# Side-chain replacements in a minibinder against an Asgard acetyltransferase

The target is a GNAT family N-acetyltransferase from the Asgard group.

Target sequence: MYLPDFLKEPWMKRITIRPTQTEEIPAILEIILETYKPITALLGRTPGALDETESSLKQRMDNNELYTVLFDQEVIGTFTISYNQAHQLMEVRRVAICSEKQNRGIGSYIMLSAEHLVRLMGEKRLMIETYEDHQQLMDFYLHRGYKVFKKRVNRGNVILLMEKSLWRED

Starting minibinder: MSEKHKRVQFFFALIQELGSKVENKKLSIKEVAEEFKEKAPKYFSPSTAKNAADNFYERLKDDDFASNKNLITFEFFEVLDKLI

Backbone model:
């Protein structure tokens, strides 16, 4: 496929991904909390994403790590790109899309964009973390070519650390 | 690392702006390729910027999907990925 099929959909014109602006932070926080709060019931424990605040998100924005996803002019999602010191890999975290817009390929577009951005930074690998018990999300990353390289335990939950090589050898 | 993030964010904003100008018919594909060639040396070598602009133009000059800024942005990324 020369272009991903989801980019051809007419509604994709309405999606914008860009660096976050300060006024967007309250909406981004709400989406993160909305997205991750139901995971508490799935896991029986509170995900770390629920510890984010406007101040912590402002800090991520000031470090040029925070991105906003818009549908027309409405904030509908977010993600971060940061360096994971413990594993010495670039990492995508805090991927969140409001519930009304999920399962439409926006998550794939977020990951495509993040992979391009990380390649432009000169990095050849990208990692994510996901919960072992969150099968749907794990399958999403597996289908995008991420592979588990490590497991860790956090607050009683097994977390899968997954990585993808970003080499372009076409 | 902070400098890489900042530079890449500014570049990302540039290609989003250029894609929007094509979608809104403010600039043609050729005009966007020329603007990219002028502005991209701030982020890449002049040779890389020229090659990316030329490849971008060749990929889209006859195209049916130039009306979608996200397709424009995707094409810039794909061309650059092969050059860097």
């Amino acid at each position: 496929m020369y272009l991903p099929d989801f980019l051809k959909e007419p509604w994709m014109k309405r999606i914008t991904i860009r660096p976050t602006q300060t006024e967007e932070i309250p909406a981004i926080l709400e989406i993160i909390l909305e997205t991750y709060k139901p995971i508490t019931a799935l896991l029986g424990r509170t995900p770390g994403a629920l510890d984010e605040t406007e101040s912590s998100l402002k800090q991520r924005m000031d470090n040029n790590e925070l991105y906003t996803v818009l549908f027309d002019q409405e904030v509908i999602g977010t993600f971060t790109i940061s360096y994971n010191q413990a594993h010495q890999l670039m990492e995508v975290r805090r991927v969140a899309i409001c519930s009304e817009k999920q399962n439409r390929g926006i998550g794939s577009y977020i990951m495509l964009s993040a992979e391009h951005l990380v390649r432009l930074m000169g990095e050849k690998r990208l990692m994510i973390e996901t919960y072992e018990d969150h099968q749907q999300l794990m399958d999403f990353y597996l289908h995008r070519g991420y592979k588990v390289f490590k497991k860790r335990v956090n607050r009683g939950n097994v977390i899968l650390l997954m990585e993808k090589s970003l080499w372009r050898e076409d | 690392m902070s400098e890489k993030h900042k530079r890449v964010q500014f570049f990302f904003a540039l290609i989003q702006e250029l894609g929007s100008k094509v979608e809104n018919k403010k600039l043609s594909i050729k005009e966007v390729a020329e603007e990219f060639k002028e502005k991209a040396p701030k982020y890449f070598s002049p040779s890389t910027a020229k090659n990316a602009a030329d490849n971008f133009y060749e990929r889209l000059k006859d195209d049916d999907f130039a009306s979608n800024k996200n397709l424009i942005t995707f094409e810039f990324f794909e061309v650059l990925d092969k050059l860097i």

All structures and binding effects here are computed estimates that still need experimental testing.

## Q9A

Binder Q9, in helix 1, touches target P19, N64 and Y67 and hydrogen-bonds to N64 and the L66 backbone. What happens if it shrinks to alanine?

The mutant comes out behind the starting design in the prediction, so that design remains the parent, the best so far. A9 reaches only Y67, and losing the amide's hydrogen bonds probably explains the cost.

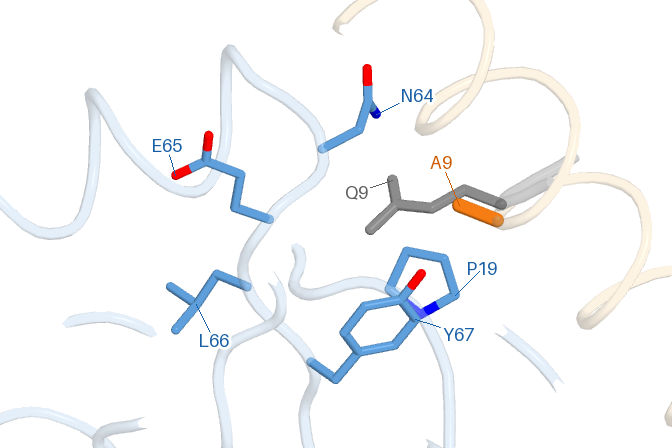
Q9A near target P19, N64, L66 and Y67, with the old side chain gray, the new one orange and target residues blue. Here and below, any dashes link polar atoms that lie close in one sampled model; the text follows the consensus of the predictions, so the two can differ.

## P41Q + T73I + F74M

Binder F74, in helix 4, lies against target L3, P4, L7, L112 and H116, while P41 and T73 have no lasting target contact. How does replacing all three fare?

The combination is computed to be favorable and becomes the parent. M74 touches target L3, L7, Y109, L112 and S113, whereas Q41 and I73 stay off the interface. Flexible methionine may fit this largely hydrophobic patch better, but no replacement is tested alone.

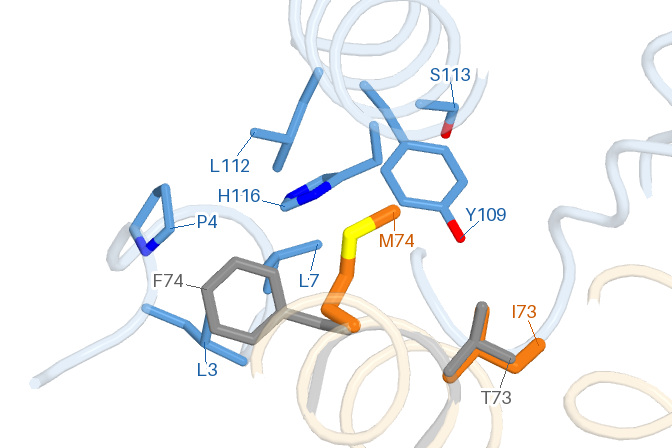
F74M and T73I, with target L3, L7, Y109, L112 and H116.

## Q16E + L71F + E78Q

Binder Q16 hydrogen-bonds to the target's I17 backbone, L71 meets target L7 and K8, and E78 touches target M1 and L3 and pairs with R168. What follows from moving a negative charge and adding a ring?

This mutant falls far behind in the prediction. E16 loses the hydrogen bond, Q78 loses the salt bridge, and F71 turns to target M1 and L3. Any of these could contribute.

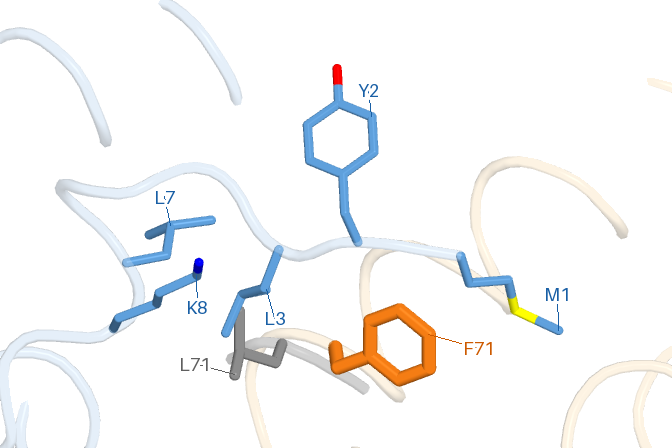
L71F, with target M1, L3, L7 and K8.

## K69I

Binder K69, in helix 4, hydrogen-bonds to target T16 and the backbones of K13 and I15. Can isoleucine stand in?

The replacement is computed to be strongly unfavorable. I69 merely rests against K13, and neighboring binder N70 loses its bond to I15. The site seems to need lysine's long reach and hydrogen-bond donor.

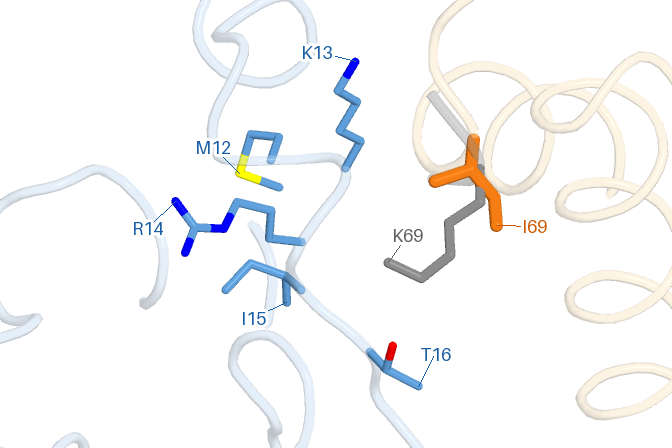
K69I, with target K13, I15 and T16.

## V8E + N70H + D81F

Binder V8 touches target L120 and M121. N70 hydrogen-bonds to target M12, I15 and Y109, and D81 bonds to H116 and forms salt bridges with R119 and R168. How do three larger residues compare?

The prediction is about even, so the parent stays. The binder shifts position: E8 keeps valine's neighbors, H70 retains the M12 and Y109 bonds, and F81 lies against H116, R119 and L120. New packing may offset the lost salt bridges.

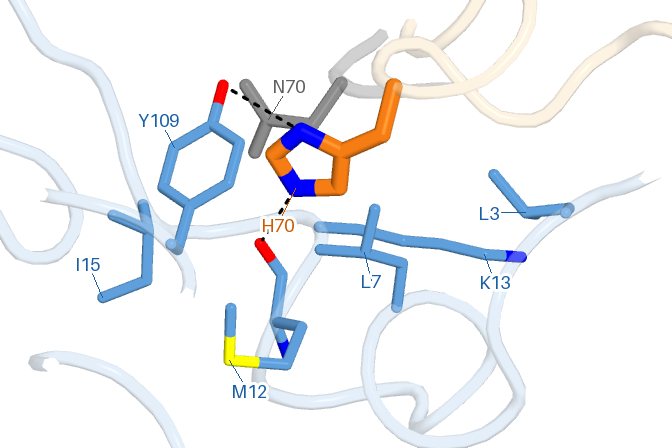
N70H, with target L7, M12, I15 and Y109.

## K4M + K69E + K82Q

Binder K4 touches target M121, K69 bonds to target K13, I15 and T16, and K82 only grazes target D170. What is the effect of replacing these lysines?

The computed effect is very unfavorable. M4 still meets M121, but E69 and Q82 hold no lasting contact. Given K69I, position 69 is the likeliest cause, though this mutant cannot isolate it.

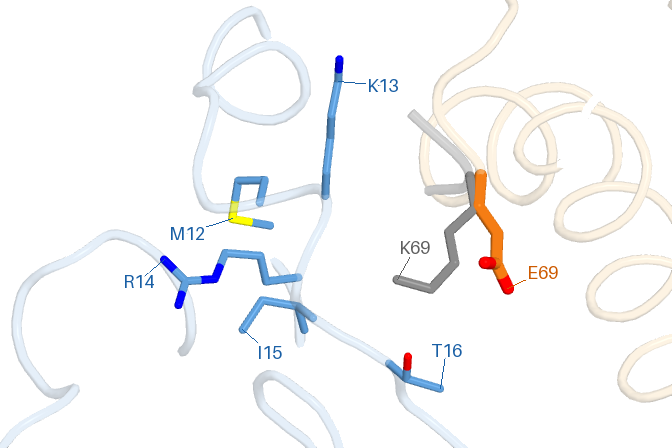
K69E, with target K13, I15 and T16.

## H5M + R7L

In helix 1, binder H5 only brushes target N63 and N64, and R7 hydrogen-bonds to the target's L120 backbone. What do two hydrophobic residues do here?

They come out ahead in the prediction, giving a new parent. M5 reaches target N64, E65, M90 and M121, while binder L7 has no lasting target contact. Fuller packing at position 5 plausibly outweighs the lost bond, although the two effects are not separated.

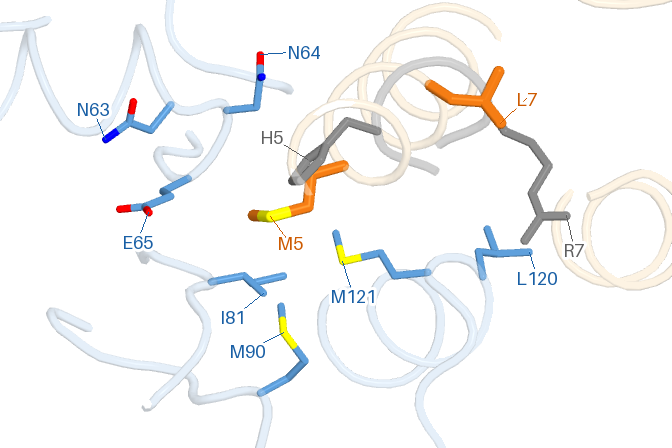
H5M and R7L, with target N64, E65, M90, L120 and M121.

## K6M

Binder K6 leans on target N64. Does its charge matter?

The computed result is essentially unchanged, and the parent is kept. M6 touches N64 too, suggesting that the long chain is enough for this contact.

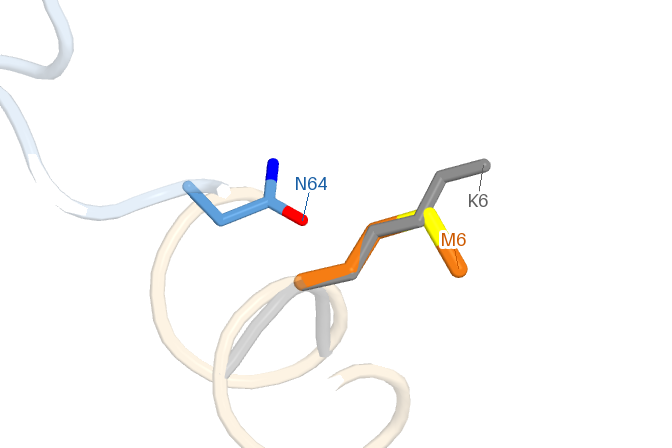
K6M, with target N64.

## Q9A + L80I + D81E

Binder Q9 now touches target P19 and hydrogen-bonds to Y67 and the N64 backbone. L80 meets target L120, and D81 pairs with R119. How does alanine fare alongside two conservative replacements?

The set is computed to be unfavorable. I80 and E81 preserve the old contacts, with E81 also reaching L120, but A9 scarcely meets its neighbors. As with Q9A alone, the missing amide is the probable reason.

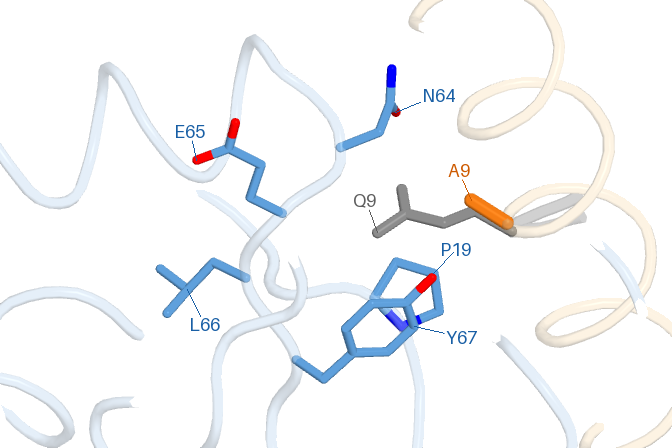
Q9A, with target P19, N64 and Y67.

## E75P

Binder E75, in helix 4, touches target M1. What does proline do in its place?

Proline leaves the mutant behind in the prediction. P75 has no lasting target contact, and its missing backbone NH may also unsettle the helix.

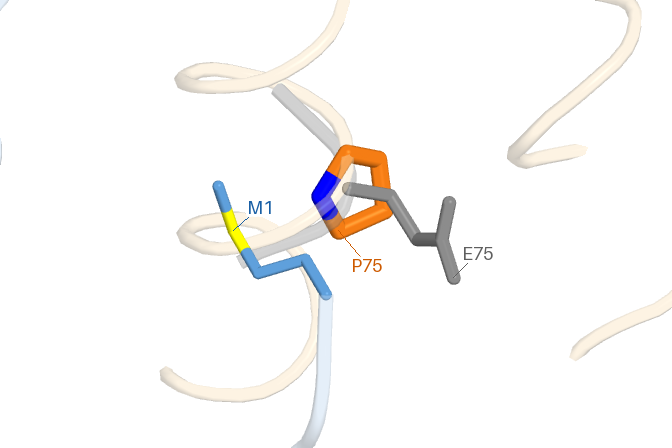
E75P, with target M1.

## E75K + L80F

Binder E75 rests on target M1, and L80 on target L120. How does a charge reversal work together with a bulkier hydrophobic residue?

This pair is computed to be unfavorable. F80 still meets L120, while K75 leaves M1 and only skims L3. Both replacements at 75 lose M1, a possible shared cause, but F80 may also contribute.

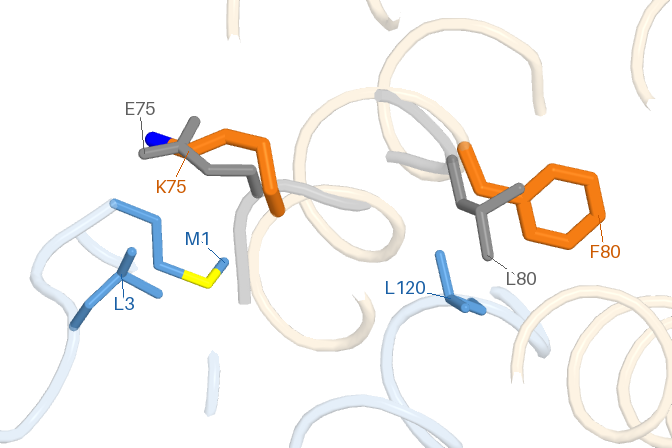
L80F and E75K, with target M1, L3 and L120.

## Q16W

Binder Q16, in helix 1, touches target I17 and hydrogen-bonds to its backbone. What difference does tryptophan make?

Little changes in the prediction, so the parent stands. W16 keeps a bond to the I17 backbone and spreads onto target T16 and Y109. The contacts do not explain why this extra surface brings no gain.

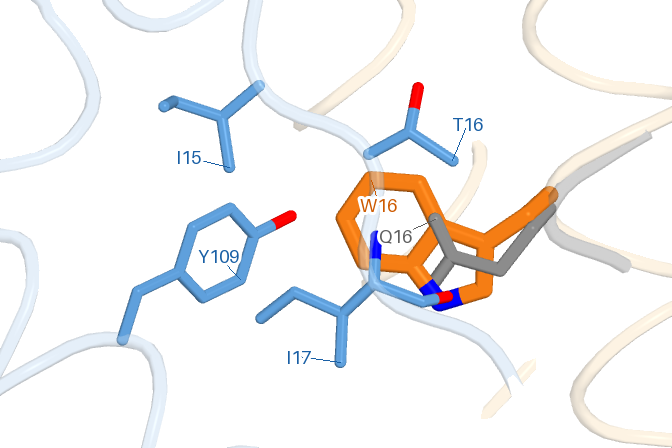
Q16W, with target T16, I17 and Y109.

## K69E

Binder K69 touches target K13 and bonds to the K13 and I15 backbones and to T16. What does reversing its charge do alone?

The mutant comes out behind in the prediction. E69 makes only glancing contact with T16. Like isoleucine, a carboxylate cannot donate hydrogen bonds to backbone carbonyls, which likely explains why both fall short.

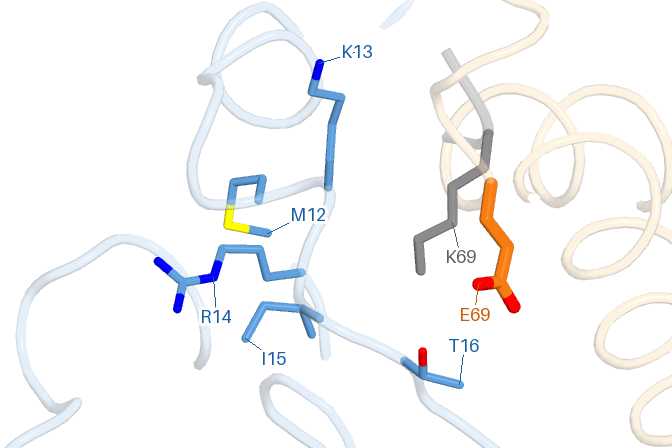
K69E, with target K13, I15 and T16.

## Q16N

Binder Q16 reaches target I17 and bonds to its backbone. What if the amide sits one carbon closer to the helix?

Asparagine is computed to be favorable, and this mutant becomes the parent. N16 keeps the bond and touches target R18. Elsewhere, binder Q9 regains its bond to target L66, and binder F12 meets target P19. Since tryptophan also keeps the I17 bond without a gain, the shorter side chain may help by letting helix 1 sit more snugly.

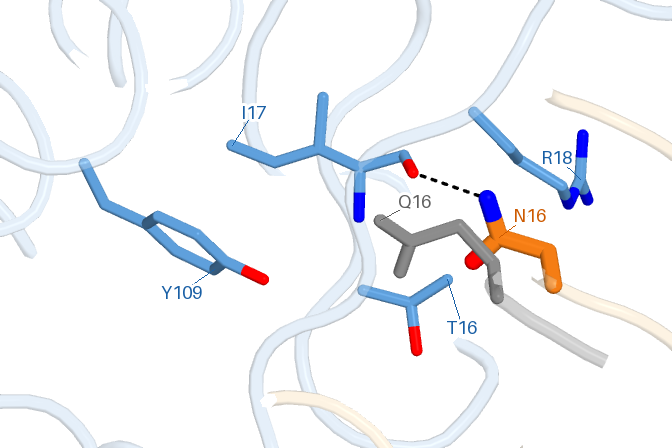
Q16N, with target T16, I17 and R18.

## K6V + N68R + E78R

Binder K6 touches target N64, loop residue N68 bonds to the target's L7 backbone and touches K13, and E78 meets target M1. How do valine and two arginines perform?

The prediction puts this mutant far behind. V6 hardly reaches N64, R68 has no lasting contact, and R78 still meets M1. The lost N68 bond and added positive charge near target K13 and R168 are possible, unseparated causes.

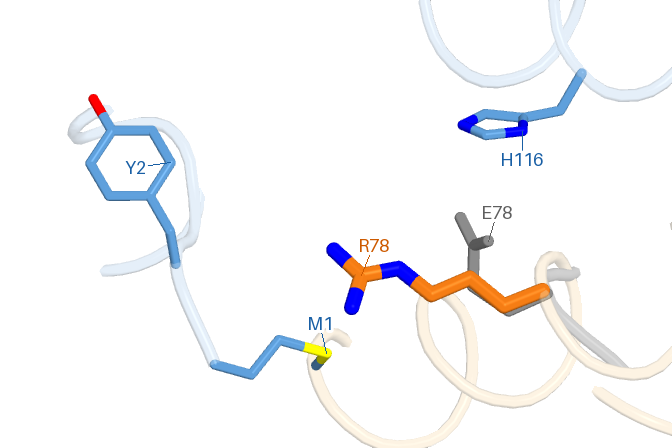
E78R, with target M1, Y2 and H116.

## The resulting design

The best design carries H5M + R7L + Q16N + P41Q + T73I + F74M. It comes out far ahead of the start in the prediction, with a confidently modelled interface.

Final sequence: MSEKMKLVQFFFALINELGSKVENKKLSIKEVAEEFKEKAQKYFSPSTAKNAADNFYERLKDDDFASNKNLIIMEFFEVLDKLI

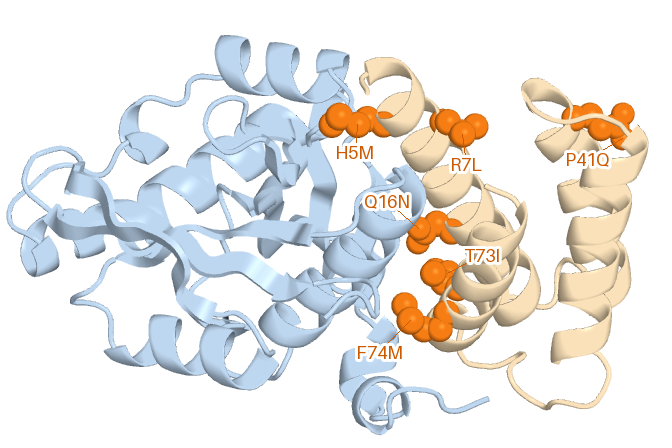
The final complex, with the target pale blue, the binder pale orange and side chains that differ from the start as orange spheres.

## What this target wants from a binder

The predictions favor hydrogen-bonding side chains along the target's exposed backbone. Binder K69 serves target K13, I15 and T16, binder Q9 serves N64, L66 and Y67, and a short amide at binder 16 serves I17. Binder N68 and N70 add backbone bonds, though neither is tested alone.

They also favor hydrophobic packing around these bonds. Methionine at binder 5 meets target M90 and M121, and methionine at 74 meets target L7 and L112, each arriving with other replacements. Binder V8, F12, F77 and L80 together cover target L117 and L120, while binder D81 pairs with target R119.

Methionine at binder 6 and tryptophan at 16 are tolerated without predicted gain. The predictions argue against alanine at 9, isoleucine or glutamate at 69, and proline at 75. More tentatively, they discourage removing the acid at 75 or 78 or the amide at 68.